The surface that this binder covers on its target, an SRPBCC domain-containing protein from Glomerellales, is largely hydrophobic. Leucine, isoleucine, proline and aromatic side chains spread across strands, loops and helices, with arginines and a stretch of accessible backbone alongside.

Target sequence: MGVAITQTASIEIQASPETVRSIFLDFARYDQWQDVFDIQPATTGQSPVDLKKGDNLRVNMQGFTFRPHVEANAPDVFTWVGSIPPLLWGTHHFLFTPSTETPGGTTFVQREDFEGLLAVPFWPWRHSFKPSEPWARFNAGLKREAERVSGRG

Starting design, a 70-residue minibinder: DEFESDEELQAYVATMLAVLEVAFEILKEYYEEKLEEAEDEDEREELAEEYENDHGFLTMFRKEVLELGQ

The predicted pose of the binder on its target:
């Protein structure tokens, strides 16, 4: 069974991809603007900019803690892979895409691809929660913070 | 997304609970094997934390399935 289910949330941000990414990677300041994710490199003192494929994170999302590994850290994408081995794998992308709708802005996307034995049974519940998904709250917070920084506000 | 009848919904719930029962057993066996492979106490402590977190996820999912059947 390959990728069975994809879940996404996106938002338009009036700030450059570089600005949005810099705020995204400033994990230490997360509690200043959002309450969905707490992200830390597993290695104490490691700078998030220096995270590379294979490095581990400690992530808490709404009280649920897991330890994904970094799969990509590039100007246009940050990716981790979280898992409940051997049952479920989720590849989570954060995309910092230059916006085609807002000149100089960013189309910020969270996307997760699920696979494994539980991915198919899990599918109906993912759709049931989409309008209230915590990802949308994180995205709204990131938008507010990035636009505040860009507007010098 | 929607169920056509209460009978269909309850069949889904029963199936999911059975799947989750098996998933709990698979998770337990996986971590028992990992603990046998651990080289030191720090690895065992890390594995125990992972198990508790993963078990907590399955427990939350089971709760949501049970609530669907109410």
């Amino acid at each position: 069974m390959g990728v069975a289910i994809t879940q996404t949330a996106s938002i338009e941000i009036q700030a450059s991809p570089e600005t949005v990414r810099s705020i995204f990677l400033d994990f230490a300041r997360y509690d200043q603007w959002q309450d969905v994710f707490d992200i830390q490199p597993a290695t104490t003192g490691q700078s998030p900019v220096d995270l590379k494929k294979g490095d581990n994170l400690r992530v808490n999302m709404q009280g649920f803690t897991f330890r994904p590994h970094v799969e990509a850290n590039a100007p246009d994408v940050f990716t981790w892979v979280g898992s409940i081995p051997p049952l479920l794998w989720g590849t989570h992308h954060f995309l910092f895409t230059p916006s085609t709708e807002t000149p100089g802005g960013t189309t910020f996307v969270q996307r997760e691809d699920f696979e494994g034995l539980l991915a198919v049974p899990f599918w109906p519940w993912r759709h049931s929660f989409k309008p209230s998904e915590p990802w949308a709250r994180f995205n709204a917070g990131l938008k507010r913070e990035a636009e505040r920084v860009s507007g010098r506000g | 997304d929607e169920f056509e009848s209460d009978e269909e919904l309850q069949a889904y719930v029963a199936t999911m609970l059975a799947v989750l029962e098996v998933a709990f057993e698979i998770l337990k066996e996986y971590y028992e094997e990992k603990l046998e492979e651990a080289e030191d106490e720090d690895e065992r402590e890390e594995l125990a934390e992972e198990y508790e977190n993963d078990h907590g996820f399955l427990t939350m999912f089971r709760k949501e399935v049970l609530e669907l059947g109410q």

All structures and binding outcomes here are computational estimates, and none has been measured.

At the start, the binder's first helix lays Ala23, Ile26, Leu27 and Tyr30 over the target's Pro85–Leu87 segment. On its second helix, Phe57 and Phe61 meet target aromatic rings, while Glu49 forms a salt bridge with target Arg58. Each round modifies the best design so far, called the reference.

In round 1, following Leu27→His and Glu49→Arg, the complex is predicted to be more stable. His27 keeps the leucine's contact with target Leu87 and adds Ile84. Arg49 gives up the salt bridge and sits near target Arg67, a seemingly unfavorable pairing of like charges. The binder also shifts, bringing its Tyr12 against target Phe122 and its Phe61 against Trp123 and Phe129. Better packing may outweigh the repulsion, though neither substitution is tested alone. This design becomes the reference.

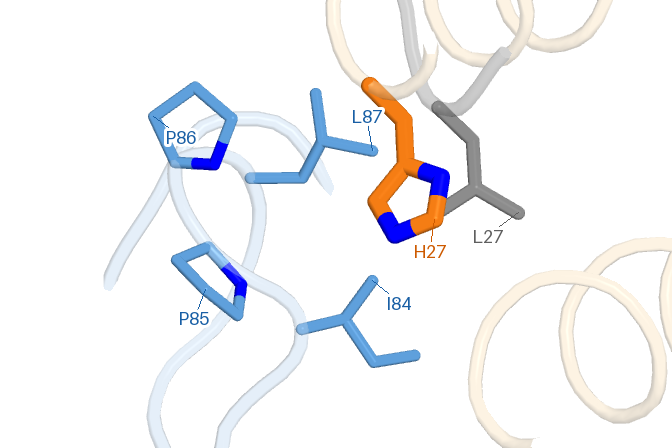
Leu27→His beside target Ile84, Pro85, Pro86 and Leu87, with the old side chain gray, the new one orange and target residues blue. Here and below, any dashes link polar atoms that lie close in one sampled model; a bond that most other predictions lack is treated as absent in the text.

Round 2 makes Asp54→Met, after which the binder is expected to bind far less tightly. Asp54, on the second helix, rests against target Ile84. Methionine might seem the better partner for isoleucine, yet the variant cannot be placed reliably, which suggests that this position benefits from a polar group.

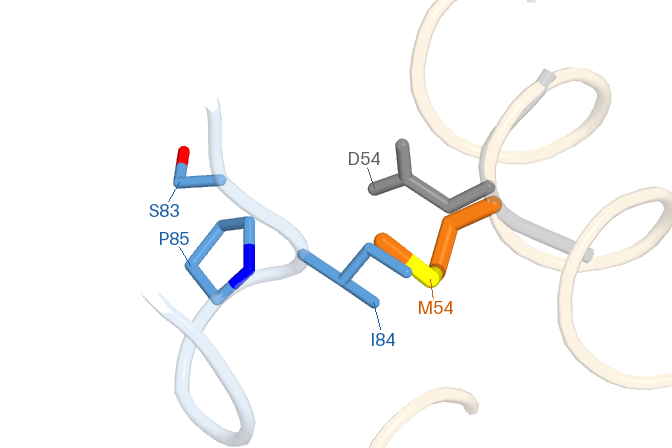
Asp54→Met, laid onto the reference pose, near target Ser83, Ile84 and Pro85.

In round 3, the pair Glu2→Arg and Asp54→Leu greatly hurts predicted binding. Glu2, in the binder's opening loop, only grazes target Arg126, and no dependable pose emerges for the variant. Arginine could repel that neighbor, but another hydrophobic replacement for Asp54 may be explanation enough.

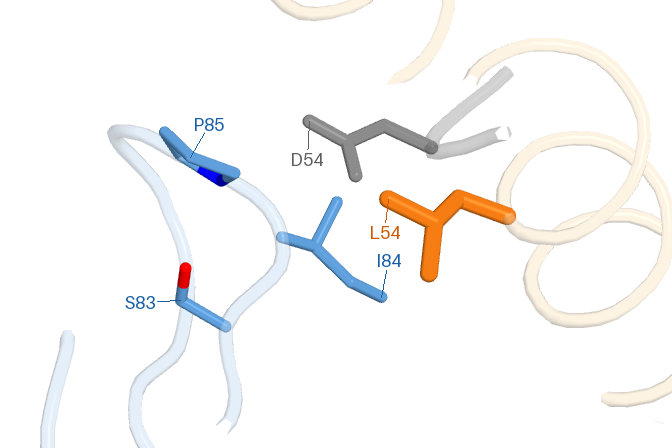
Asp54→Leu with target Ser83, Ile84 and Pro85.

Round 4 brings Arg49→Glu and Glu64→Leu, which would seem to leave modelled affinity lower. Glu64, on the second helix, contacts target Ser128 in the reference; the variant's placement is uncertain. Since restoring Glu49 should relieve repulsion from target Arg67, suspicion falls on the loss of a polar side chain at 64.

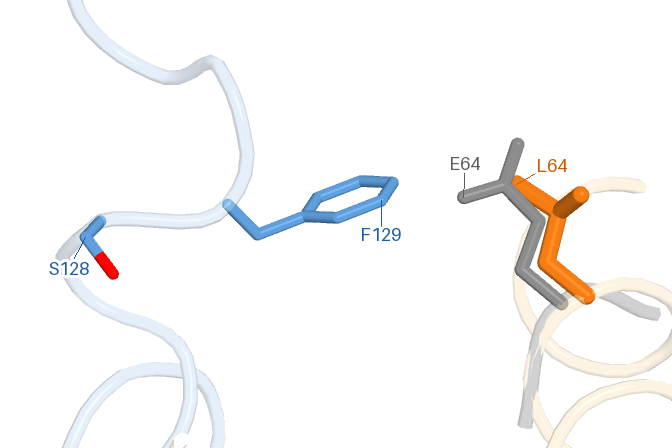
Glu64→Leu with target Ser128 and Phe129.

In round 5, Phe61→Met and Arg62→Tyr produce looser computed binding than the reference. Phe61 lies against target Trp123 and Phe129, whereas Met61 merely brushes Leu88 and Phe122. Neither residue at 62 makes a lasting contact. The salt bridge from binder Asp1 to target Arg126 also disappears. Lost packing is a plausible cause, though the two substitutions cannot be separated.

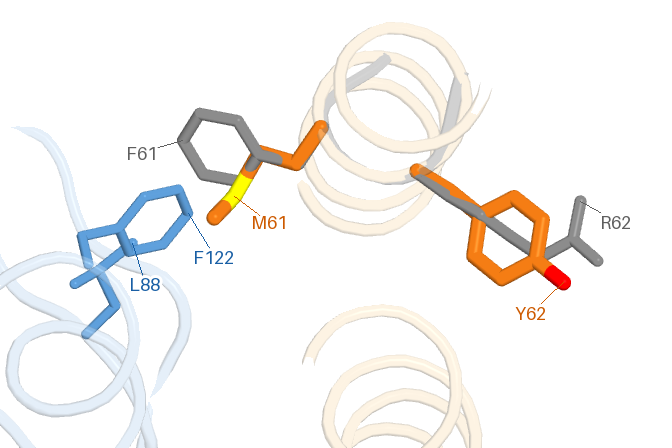
Phe61→Met and Arg62→Tyr near target Leu88 and Phe122, with the old binder laid onto the new pose.

Following Tyr12→Leu, Ala23→Val, Asp54→Lys and Phe61→Val in round 6, the modelled complex is far less stable. In the reference, Tyr12 meets target Phe122 and His127, Ala23 meets Leu87, Asp54 meets Ile84, and Phe61 meets Trp123 and Phe129. The variant has no well-defined pose. Removing two rings while reversing a charge probably disturbs both helices' footing, and no single substitution can be blamed.

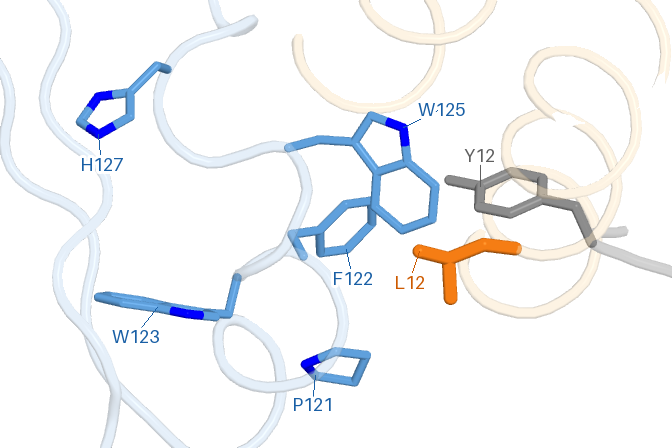
Tyr12→Leu with target Pro121, Phe122, Trp123, Trp125 and His127.

After Phe3→Asn in round 7, the binder is predicted to hold the target less tightly. Phe3, in the opening loop, leans on target Arg126, while the variant's position is unresolved. An aromatic ring offers arginine a broad face that a small amide probably cannot replace.

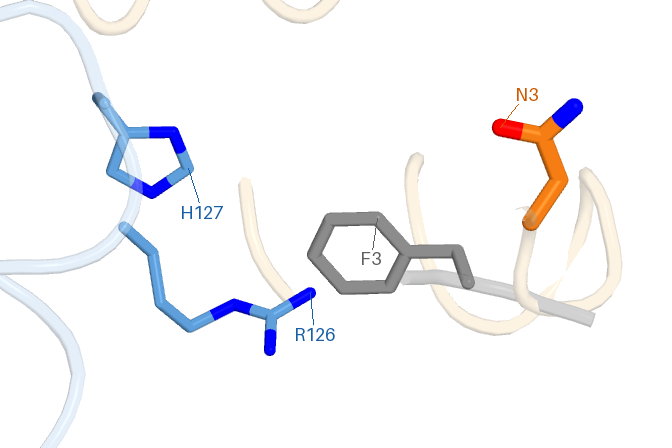
Phe3→Asn, laid onto the reference pose, near target Arg126 and His127.

Round 8 combines Tyr30→Arg, Phe57→Arg, Phe61→Leu and Glu64→Lys, a change that badly hurts computed binding. Tyr30 covers target Pro85 and Pro86 in the reference, and Phe57 sits among Phe64, Ile84 and Phe129. No trustworthy pose remains. Placing charges on these nonpolar patches is likely costly, and the added positive charge may also repel the target's arginines.

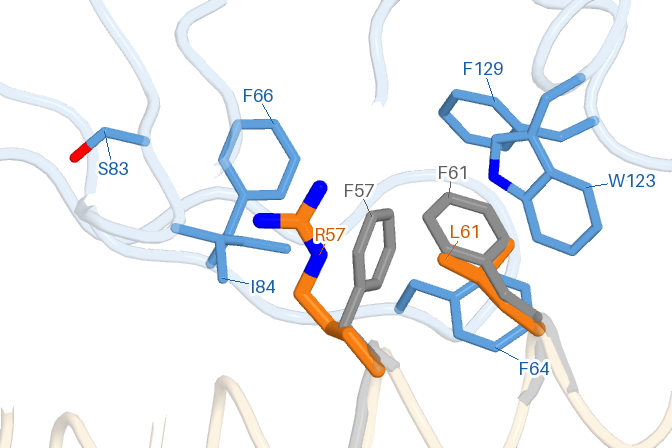
Phe61→Leu and Phe57→Arg, laid onto the reference pose, with target Phe64, Phe66, Ile84, Trp123 and Phe129.

In round 9, Glu33→Arg, Arg49→Glu, Gly56→Ala and Phe61→Met would seem to leave predicted affinity higher. Glu49 trades a like-charge neighbor for the salt bridge with target Arg58. Ala56 skims target Phe64 and may steady the second helix, while position 33 makes no consistent contact before or after. The binder shifts: Met61 settles on target Phe122, and binder Tyr12 and Met16 return to Pro121. Glu49 and Met61 each appeared earlier in a design that fared worse, so their value seems to depend on their companions or the pose. All four substitutions enter the reference.

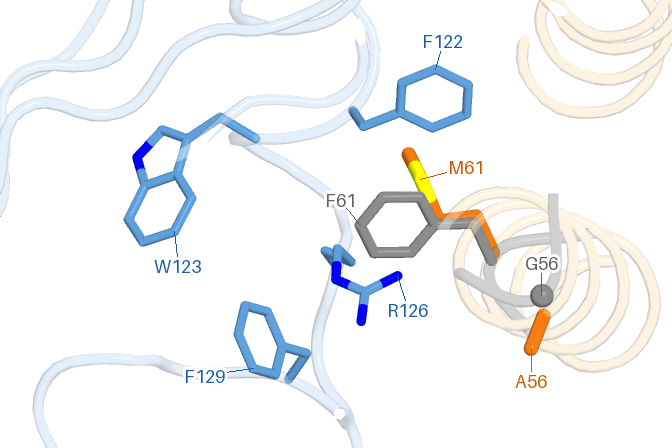
Phe61→Met and Gly56→Ala with target Phe122, Trp123, Arg126 and Phe129.

In round 10, Asn53→Gln produces looser modelled binding. Asn53, on the second helix, hydrogen-bonds to the backbone of target Thr65. Gln53 still touches Thr65 but loses that bond, and the bridge from binder Glu49 to target Arg58 goes too. One extra methylene probably carries the amide past its partner.

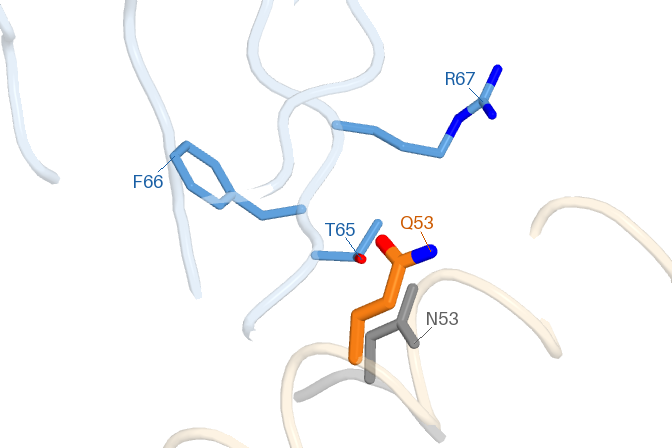
Asn53→Gln with target Thr65, Phe66 and Arg67.

Following Ala56→Arg and Leu58→Phe in round 11, the complex is computed to be much less stable. Ala56 lies at the edge of target Phe64, and Leu58 fits against Ile84 and Leu87. Both replacements are bulkier and may crowd the second helix away, though the variant's pose is too uncertain to show this.

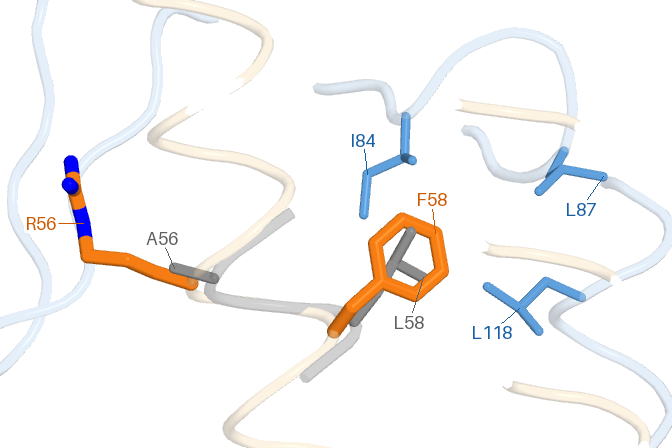
Leu58→Phe and Ala56→Arg with target Ile84, Leu87 and Leu118.

With Asn53→Glu and Asp54→Gln in round 12, the binder is expected to bind more tightly. Like the glutamine before it, Glu53 touches target Thr65 without the backbone hydrogen bond, but its charge allows a salt bridge with Arg67. This may compensate both for that bond and for binder Glu49 letting go of Arg58. Gln54 stays polar and keeps the contact with target Ile84, while binder Met61 gains Leu118. The pair shares the credit and is carried forward.

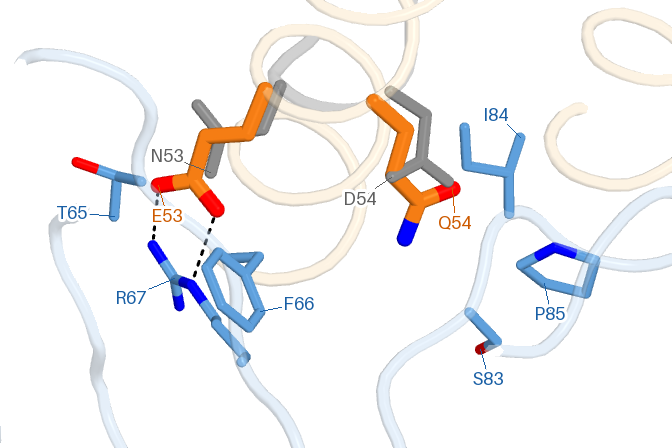
Asn53→Glu and Asp54→Gln with target Thr65, Arg67, Ser83 and Ile84.

In round 13, making Ala23→Met and Ile26→Met on the first helix greatly hurts predicted binding. Met23 keeps target Leu87 and adds Leu118, Met26 retains Pro86 and Leu87, and binder Gln54 gains a hydrogen bond to the backbone of Ser83. These contacts do not explain the loss; confining two long, flexible side chains is one possible cost.

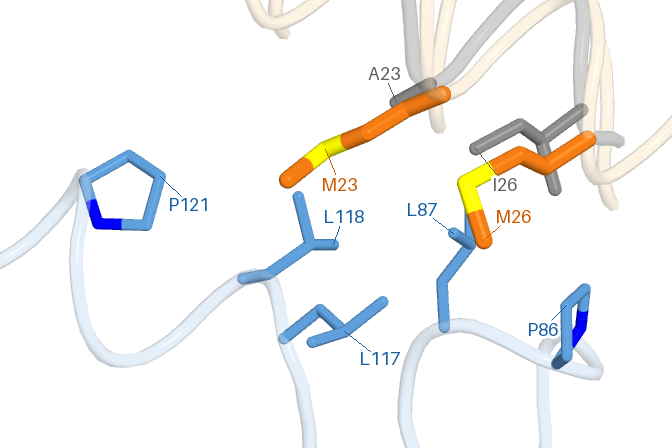
Ala23→Met and Ile26→Met with target Pro86, Leu87, Leu117, Leu118 and Pro121.

Round 14 introduces Val19→Ile, which appears to leave computed affinity about where it was. Val19, on the first helix, lightly touches target Leu118 and Pro121, and Ile19 only grazes Leu118. The position seems too peripheral for an added methyl group to matter, and the reference keeps valine.

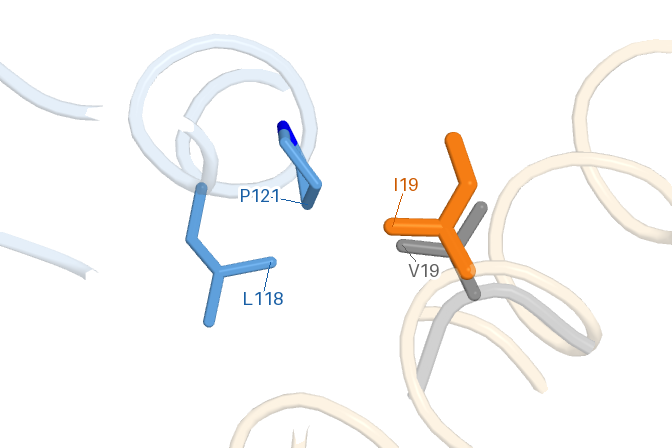
Val19→Ile with target Leu118 and Pro121.

In round 15, Tyr12→Asp, Ala23→Asn, Glu49→Asp and Phe57→Tyr produce far looser predicted binding. In the reference, Tyr12 hydrogen-bonds to the backbone of target Pro121 and rests on Pro124 and Trp125, Glu49 now pairs with Arg67, and Ala23 and Phe57 meet Leu87 and Ile84 respectively. The variant cannot be positioned with confidence. Polar groups facing hydrophobic surface and a shortened acid could each contribute.

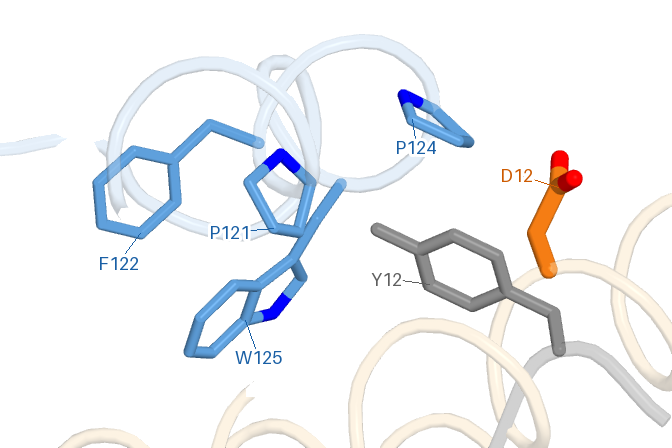
Tyr12→Asp with target Pro121, Phe122, Pro124 and Trp125.

Following Phe57→Ile in round 16, the modelled complex is more stable. Phe57 contacts only target Ile84 in the reference, whereas Ile57 engages both Ile84 and Phe64. Here the gain belongs to one substitution: the compact, branched side chain apparently fits between these strand residues better than the ring. Ile57 joins the reference.

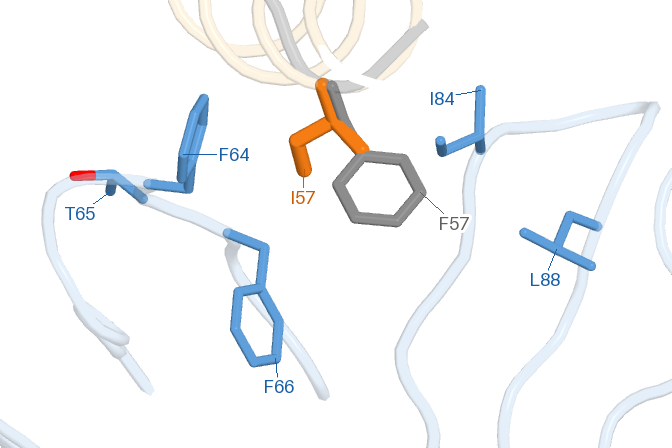
Phe57→Ile with target Phe64, Thr65, Phe66, Ile84 and Leu88.

After Leu58→Ile in round 17, the binder is predicted to bind about as tightly as the reference. Ile58 keeps target Ile84 but loses Leu87, which binder His27 picks up. The exchange seems to balance, and Leu58 stays.

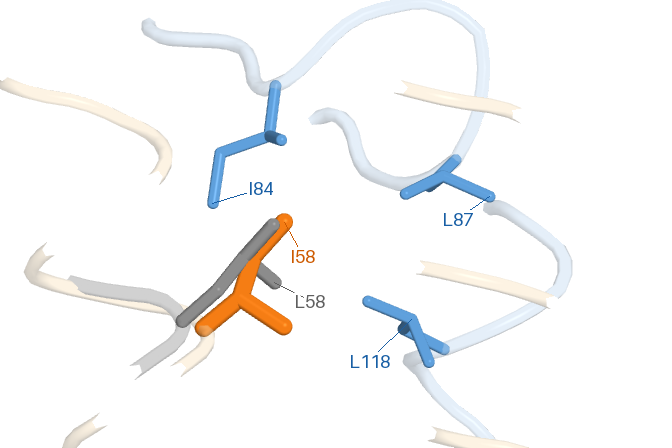
Leu58→Ile with target Ile84, Leu87 and Leu118.

The best design is therefore that of round 16, predicted to bind far better than the start. It carries Leu27→His, Glu33→Arg, Asn53→Glu, Asp54→Gln, Gly56→Ala, Phe57→Ile and Phe61→Met.

Final design: DEFESDEELQAYVATMLAVLEVAFEIHKEYYERKLEEAEDEDEREELAEEYEEQHAILTMMRKEVLELGQ

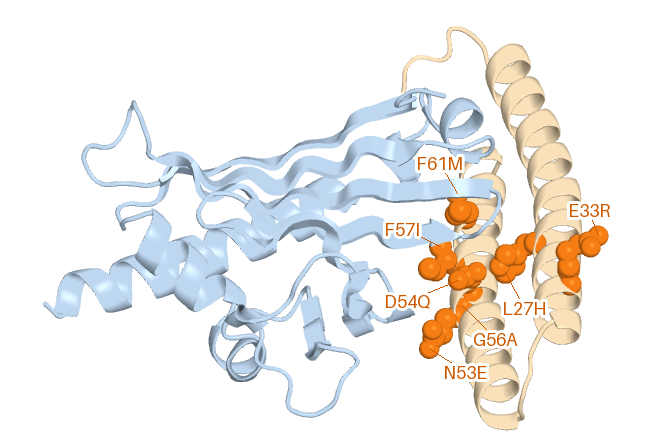
The final complex, with the target pale blue, the binder pale orange and side chains that differ from the start as orange spheres.

Against this target, the predictions favor a closely fitted, mostly nonpolar face bordered by acids. On the binder's first helix, a small Ala23, branched Ile26 and the rings of His27 and Tyr30 cover target Ile84 through Leu87, while Met16 rests on Pro121. On the second, medium-sized hydrophobic residues suit the surface: Ile57 against target Phe64 and Ile84, leucine or isoleucine at 58, Met60 against Phe64 and Phe129, and Met61 against Phe122. Glutamates at binder positions 49 and 53 complement target Arg67, with Glu53 also reaching Arg58. Position 54 does best with glutamine or aspartate despite its hydrophobic neighbor.

The predictions disfavor a hydrophobic residue at binder position 54, glutamine at 53 and asparagine in place of Phe3. On the less certain evidence of combined substitutions, they also argue against extra bulk at 23 and 26 or at 56 and 58, leucine at 64, and charged side chains over the target's nonpolar patches.